# Side-chain changes in a nanobody modelled against a DUF7673 protein

A tryptophan at the end of a helix, with aliphatic and charged residues for neighbours, marked the site studied here on a DUF7673 domain-containing protein from Hyphomicrobiales.

Target sequence: MDETTRAAFERLLTIARSDTGQSRRVADFILAWWNAMDLGGFDIADLFAVDEAIARDMATVFAYVASRPVAEYPEAYRTEIEDVIQQWRPDVWAKATEAV

Starting nanobody (VHH): QVQLQESGGGLVQAGGSLRLSCAASGHTVSELDVGWFRQAPGKEREFVGAIRSEDGSTSYADSVKDRFTISRDNAKNTVYLEMNNLKPEDTAVYYCAAARDPLERVYITFLYLYWGQGTQVTVSS

Structure prediction before any mutation:
Amino acid sequence: MDETTRAAFERLLTIARSDTGQSRRVADFILAWWNAMDLGGFDIADLFAVDEAIARDMATVFAYVASRPVAEYPEAYRTEIEDVIQQWRPDVWAKATEAV
Amino acid sequence: QVQLQESGGGLVQAGGSLRLSCAASGHTVSELDVGWFRQAPGKEREFVGAIRSEDGSTSYADSVKDRFTISRDNAKNTVYLEMNNLKPEDTAVYYCAAARDPLERVYITFLYLYWGQGTQVTVSS
């Protein structure tokens, strides 16, 4: 991941880990990359519901993902992304951590 | 980077046996936590079992314990799921999944980032 994309992703991750009105939409974007099947997708119309700087950072990350020849995920941020899951998908997290 | 391909599915009579293979490419299988999951029509994916990268230890869901065995062949870069005493309830698409970092909870689907396309197992009565 190049420095420009990393910086954009880290700004998005910081916003997703806060509790502002836009944080949920940014979390939706990040979690859709991580595992949309279990954590939900990202509504493209939410690009109209976030600040322009946030939407530009989303576009930067999306362009990076689209350019990958094989599947790639933001694994280096696992700890932070698990916090985002617990914050914005608490029912999914609680159900998944019950006894198997 | 990690690609997985399941094989070995098919139709088998109740009480029979099958061995599924999960061939890994792009990464050394001994460095991966590998989980097996299955999904019957209209149901959520459920945990079957896993083998850990750290020590090669295995764990299994209660419903398959003592009937299923997971093993790893590092020379072939492949993980196996040996299924014995199969029951109609075992009918599902079986998926292997991998994580490059050791997982605290190997039974949680969304912690695995790399998934195969699945192989169908059908157990007839």

All structures and outcomes were obtained by computation, and none was measured. Numbering runs sequentially along each chain and follows no antibody scheme. Each mutant was made from, and compared with, the best design so far, called the template. Every change lay in the binder's CDR3 loop.

## 1. L113->Y

When L113->Y was introduced into the starting design, predicted binding was greatly weakened. The leucine had rested against target W34, Y73 and E75, whereas the tyrosine mutant could not be placed reliably. The larger, rigid ring probably did not fit among these residues.

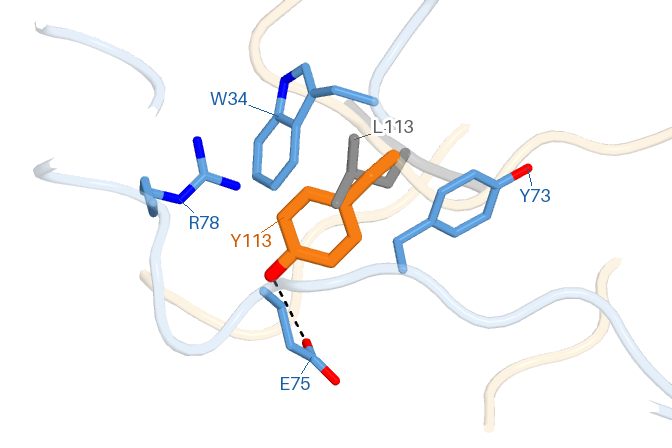
L113->Y near target W34, Y73, E75 and R78, with the old side chain gray, the new one orange and the target's residues blue. Dashes in these pictures mark polar contacts in a single prediction; only those that persist from model to model count as bonds in the text.

## 2. T109->R

The predicted consequence of T109->R was preserved binding. A hydrogen bond to target D38 became a salt bridge, but binder D101 and L111 lost their bonds to target R78, and binder I108 left target T97. These losses may have offset the new charge pair. T109 was retained.

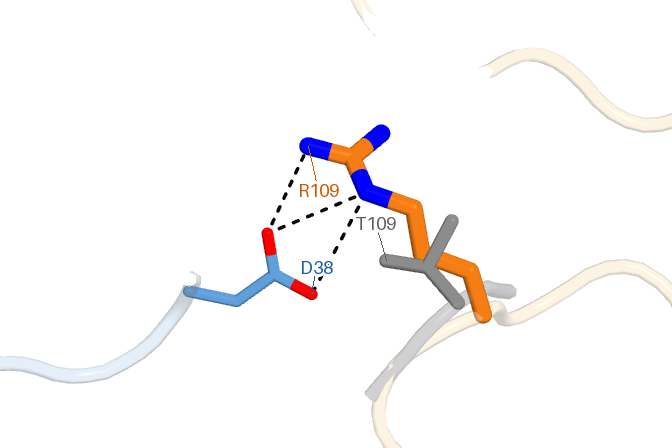
T109->R beside target D38.

## 3. Y112->G

Due to Y112->G, the modelled interaction was severely undermined. The tyrosine had only grazed target N35, yet no dependable complex emerged without it. So slight a contact did not explain the result; the ring may have supported the loop's shape, which a flexible glycine would loosen.

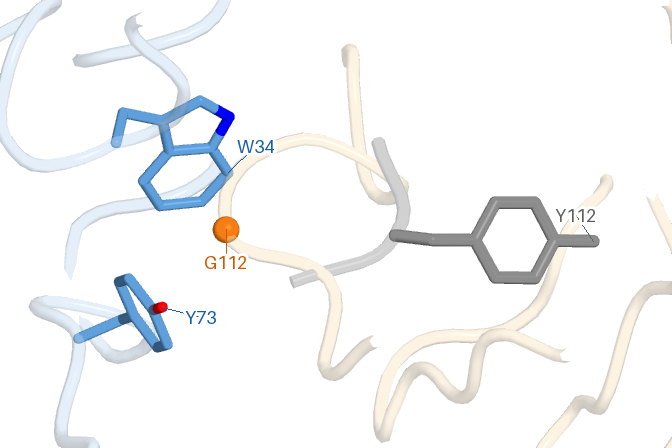
Y112->G, laid onto the earlier design's pose, with target W34 and Y73.

## 4. L103->I

For the L103->I mutant, computed binding was stronger than that of the template. Both side chains merely brushed target R78, while binder D101 lost its salt bridge to R78 and binder I108 its contact with target T97. The contacts did not account for the gain, though branching nearer the backbone might have stiffened the loop. This mutant became the template.

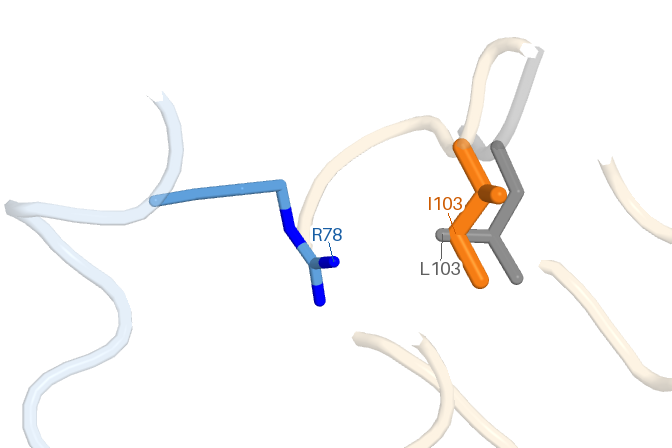
L103->I beside target R78.

## 5. F110->Y

The F110->Y mutant lost much of its predicted affinity. The phenylalanine had nestled among target N35, D38, L39, I85, V92, W93 and A96, with a backbone hydrogen bond to W34. Tyrosine kept that bond and added one to D38, but parted from L39 and W93. Binder R100 and L111 also lost backbone bonds to target E75 and R78, despite new contacts elsewhere. The largely hydrophobic pocket apparently accommodated a hydroxyl poorly.

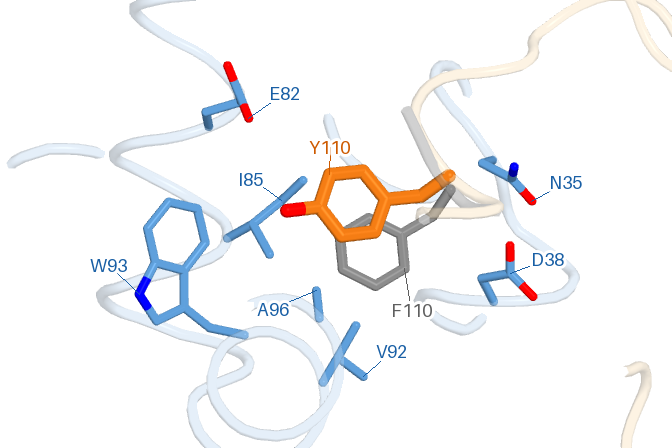
F110->Y among target N35, D38, E82, I85, V92, W93 and A96.

## 6. L111->D

With L111->D in the binder, binding was expected to weaken sharply. The leucine had lain against target E82. Aspartate kept the backbone hydrogen bond to target R78 and added a salt bridge there, but brought its negative charge close to E82, and binder R100 lost its backbone bond to target E75. Repulsion and lost packing plausibly outweighed the salt bridge.

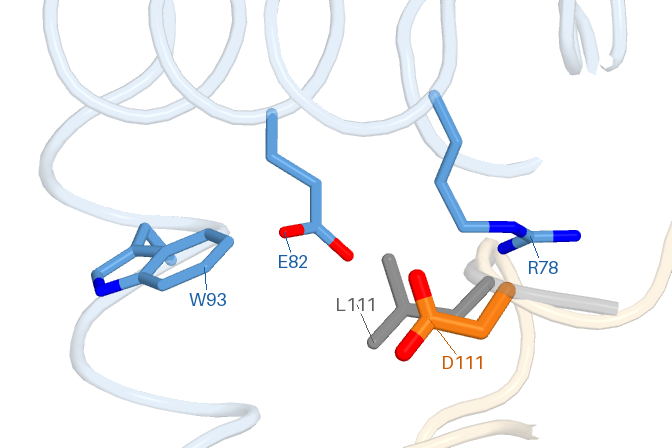
L111->D with target R78, E82 and W93.

## 7. R100->L and L113->N

When R100->L and L113->N were introduced together, predicted binding improved. Binder L100 gave up the arginine's salt bridge to target E75 but kept the packing and backbone hydrogen bond. N113 stayed against target Y73 and E75 and hydrogen-bonded to the backbone of W34, as a small amide can and leucine's side chain cannot. Neither change could be credited alone, and both entered the template.

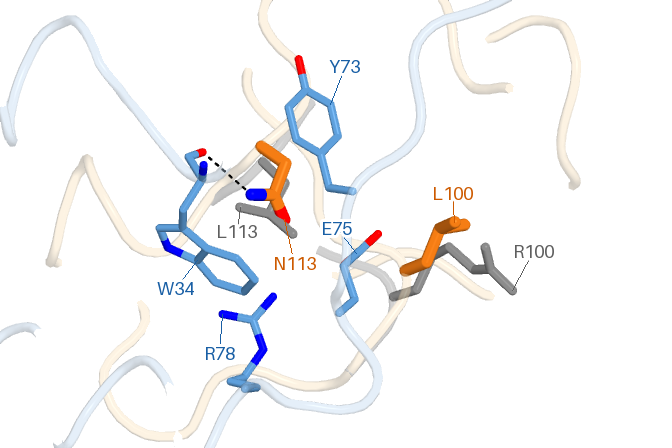
R100->L and L113->N with target W34, Y73, E75 and R78.

## 8. Y107->M

The computed consequence of Y107->M was weakened binding. The tyrosine had covered target T97 and V100, at the chain's C-terminal end, while methionine reached only V100. A flexible chain probably covered this surface less well than a flat ring.

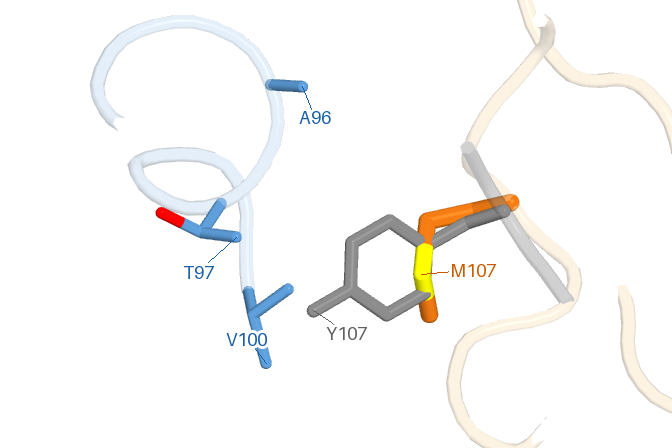
Y107->M with target A96, T97 and V100.

## 9. Y107->F and F110->L

Due to Y107->F and F110->L, the predicted interaction was badly undermined. Binder F107 touched target T97 but no longer V100, and L110 remained in the pocket without reaching target N35 or I85. Binder I108 shifted from target A96 to W93, and T109 lost its hydrogen bond to target D38. An underfilled pocket was a likely cause, although this mutant could not separate the changes.

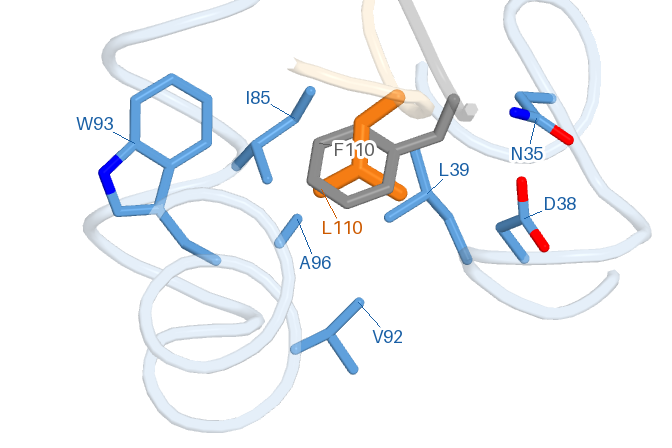
F110->L among target N35, D38, L39, I85, V92, W93 and A96.

## 10. L100->V and I103->L

For the mutant carrying L100->V and I103->L, modelled binding was weaker than that of the template. Binder V100 kept the leucine's contacts with target E75, and L103 lay more closely against target R78. Binder D101 and N113 lost their packing with E75, while Y114 gained it. The result agreed with the earlier preference for I103, but either change could have contributed.

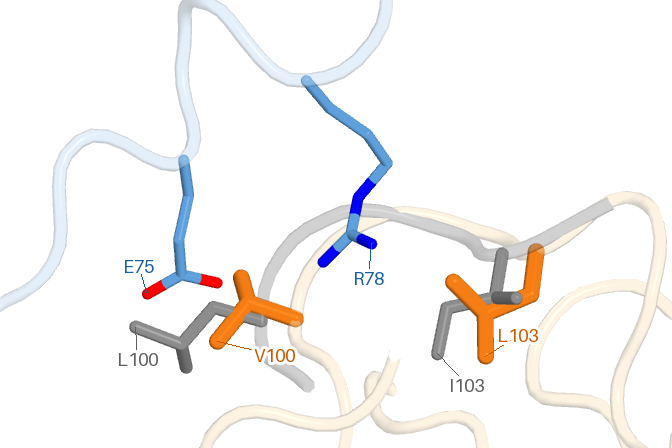
L100->V and I103->L with target E75 and R78.

## 11. Y114->E

The Y114->E mutant suffered a large loss of predicted affinity. The tyrosine had leaned on A71 and Y73 in a target loop, and with glutamate the binder found no convincing position. The change removed an aromatic surface and may also have introduced repulsion from that loop's E72 and E75.

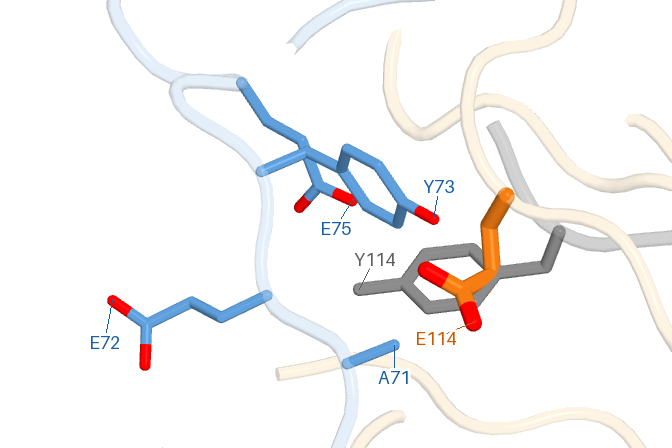
Y114->E with target A71, E72, Y73 and E75.

## 12. L100->F and Y112->S

With L100->F and Y112->S in the binder, binding was expected to be far weaker. L100 had contacted target E75 and Y112 had skimmed target N35, but the mutant's placement was uncertain. Loss of the Y112 ring, as in mutant 3, might have sufficed, although crowding by F100 could not be excluded.

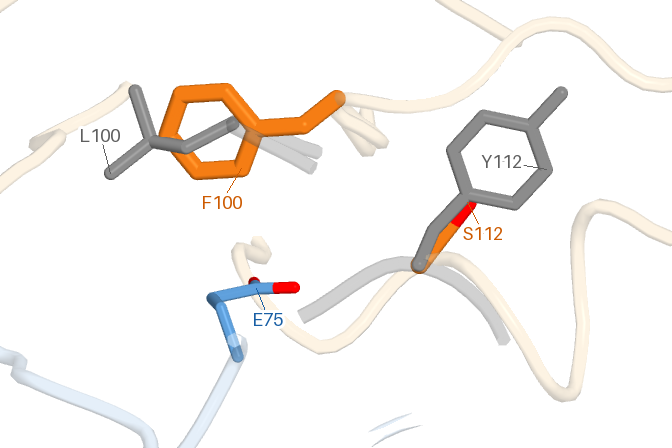
L100->F and Y112->S with target E75.

## 13. D101->T

When D101->T was introduced, predicted binding improved. In this template the aspartate had again formed a salt bridge with target R78, while lying against the like-charged target E75. Threonine kept the packing and backbone bond with E75 and made hydrogen bonds to both E75 and R78. A neutral hydroxyl, able to donate and accept, seemed better suited to a position between opposite charges. This mutant became the template.

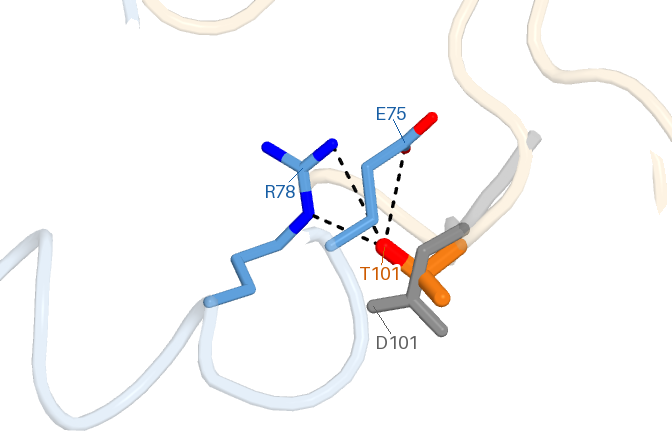
D101->T with target E75 and R78.

## 14. P102->E and F110->V

The modelled consequence of P102->E and F110->V was greatly weakened binding. Binder E102, like the proline, hardly met target R78. V110 retained target W34, D38, L39 and I85 as partners but lost N35, V92, W93 and A96, and new contacts from binder R45, I108 and Y112 did not compensate. Valine was probably too small for the pocket, though removing the proline could also have relaxed the loop.

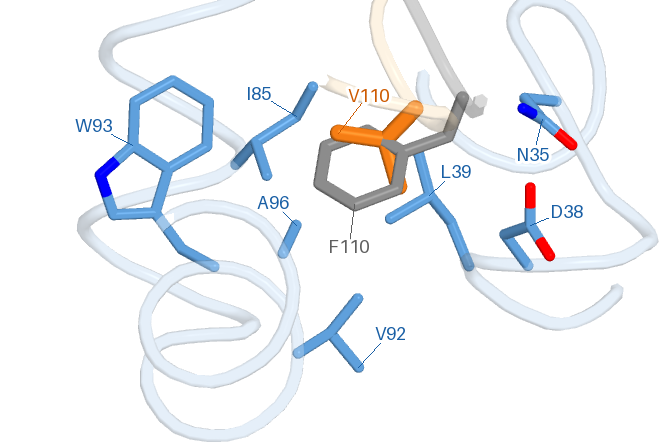
F110->V among target N35, D38, L39, I85, V92, W93 and A96.

## 15. Y107->F

Y107->F alone left the predicted interaction essentially undisturbed. The tyrosine in this template touched only target V100, and phenylalanine touched both T97 and V100. The hydroxyl thus appeared dispensable, which pointed to F110->L as the main liability in mutant 9, albeit on an earlier template. Y107 was retained.

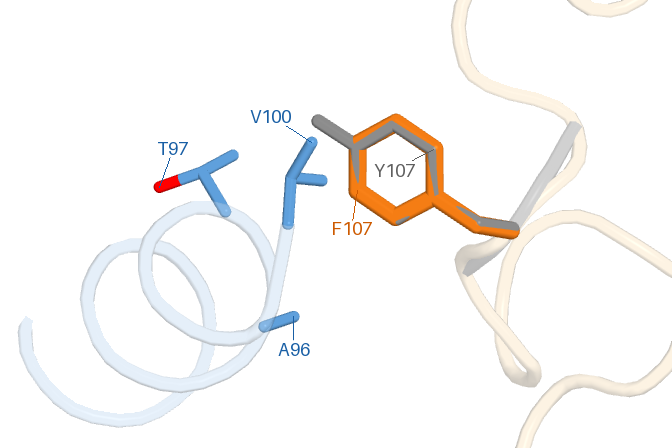
Y107->F with target A96, T97 and V100.

## 16. I108->Y

For the I108->Y mutant, computed binding was weaker than that of the template. Isoleucine had touched target A96, whereas tyrosine spread over W93, A96 and T97 and hydrogen-bonded to T97. Binder R105 and F110 also gained contacts, but F110 lost its packing with target N35 and N113 its packing with target W34. The bulkier ring may have nudged these neighbours out of better positions.

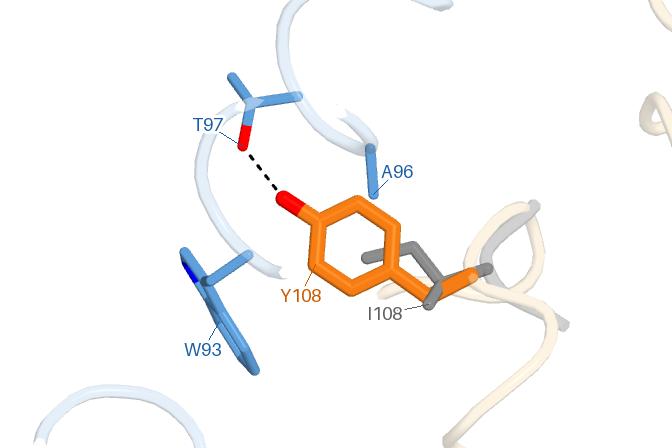
I108->Y with target W93, A96 and T97.

## 17. N113->Y

The N113->Y mutant lost a great deal of predicted affinity. The asparagine had fitted against target W34, Y73 and E75 and bonded to the W34 backbone. As in mutant 1, tyrosine gave no trustworthy model of the complex, again suggesting too little room for a ring.

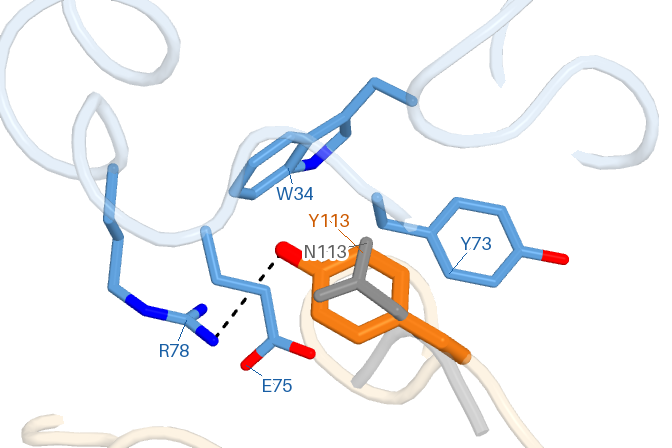
N113->Y with target W34, Y73, E75 and R78.

## The resulting design and the target's preferences

Mutant 13 was the best design overall, carrying R100->L, D101->T, L103->I and L113->N. Its interface was modelled with confidence, and its predicted binding was far better than that of the starting design.

Final sequence: QVQLQESGGGLVQAGGSLRLSCAASGHTVSELDVGWFRQAPGKEREFVGAIRSEDGSTSYADSVKDRFTISRDNAKNTVYLEMNNLKPEDTAVYYCAAALTPIERVYITFLYNYWGQGTQVTVSS

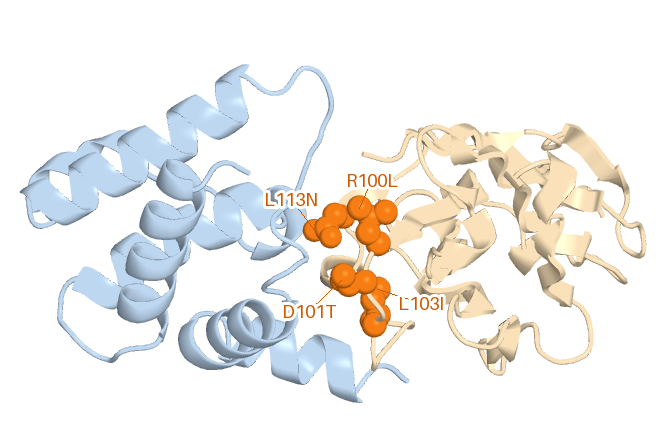
The whole final complex, with the target pale blue, the binder pale orange and the side chains that differ from the start as orange spheres.

The predictions favored phenylalanine at binder position 110, filling the pocket formed by target L39, I85, V92, W93 and A96. Around it they favored uncharged L111 against target E82, compact I108 against target A96, and an aromatic ring at 107 near target V100. Binder T109 sufficed for target D38, and a framework salt bridge from binder E44 to target K95 was present in both the first and final designs.

Near target E75 and R78, the models favored neutral side chains: a hydrogen-bonding threonine at binder position 101, and leucine at 100 together with asparagine at 113, whose amide reached the target's W34 backbone. They also favored Y114 against target A71 and Y73, and I103 and Y112 despite their scant contact with the target.

The changes to avoid, by these predictions, were a hydroxylated or smaller side chain at binder position 110, tyrosine at 108 or 113, acidic residues at 111 or 114, and loss of the ring at 107 or 112. An added salt bridge or a broader contact did not by itself improve predicted binding.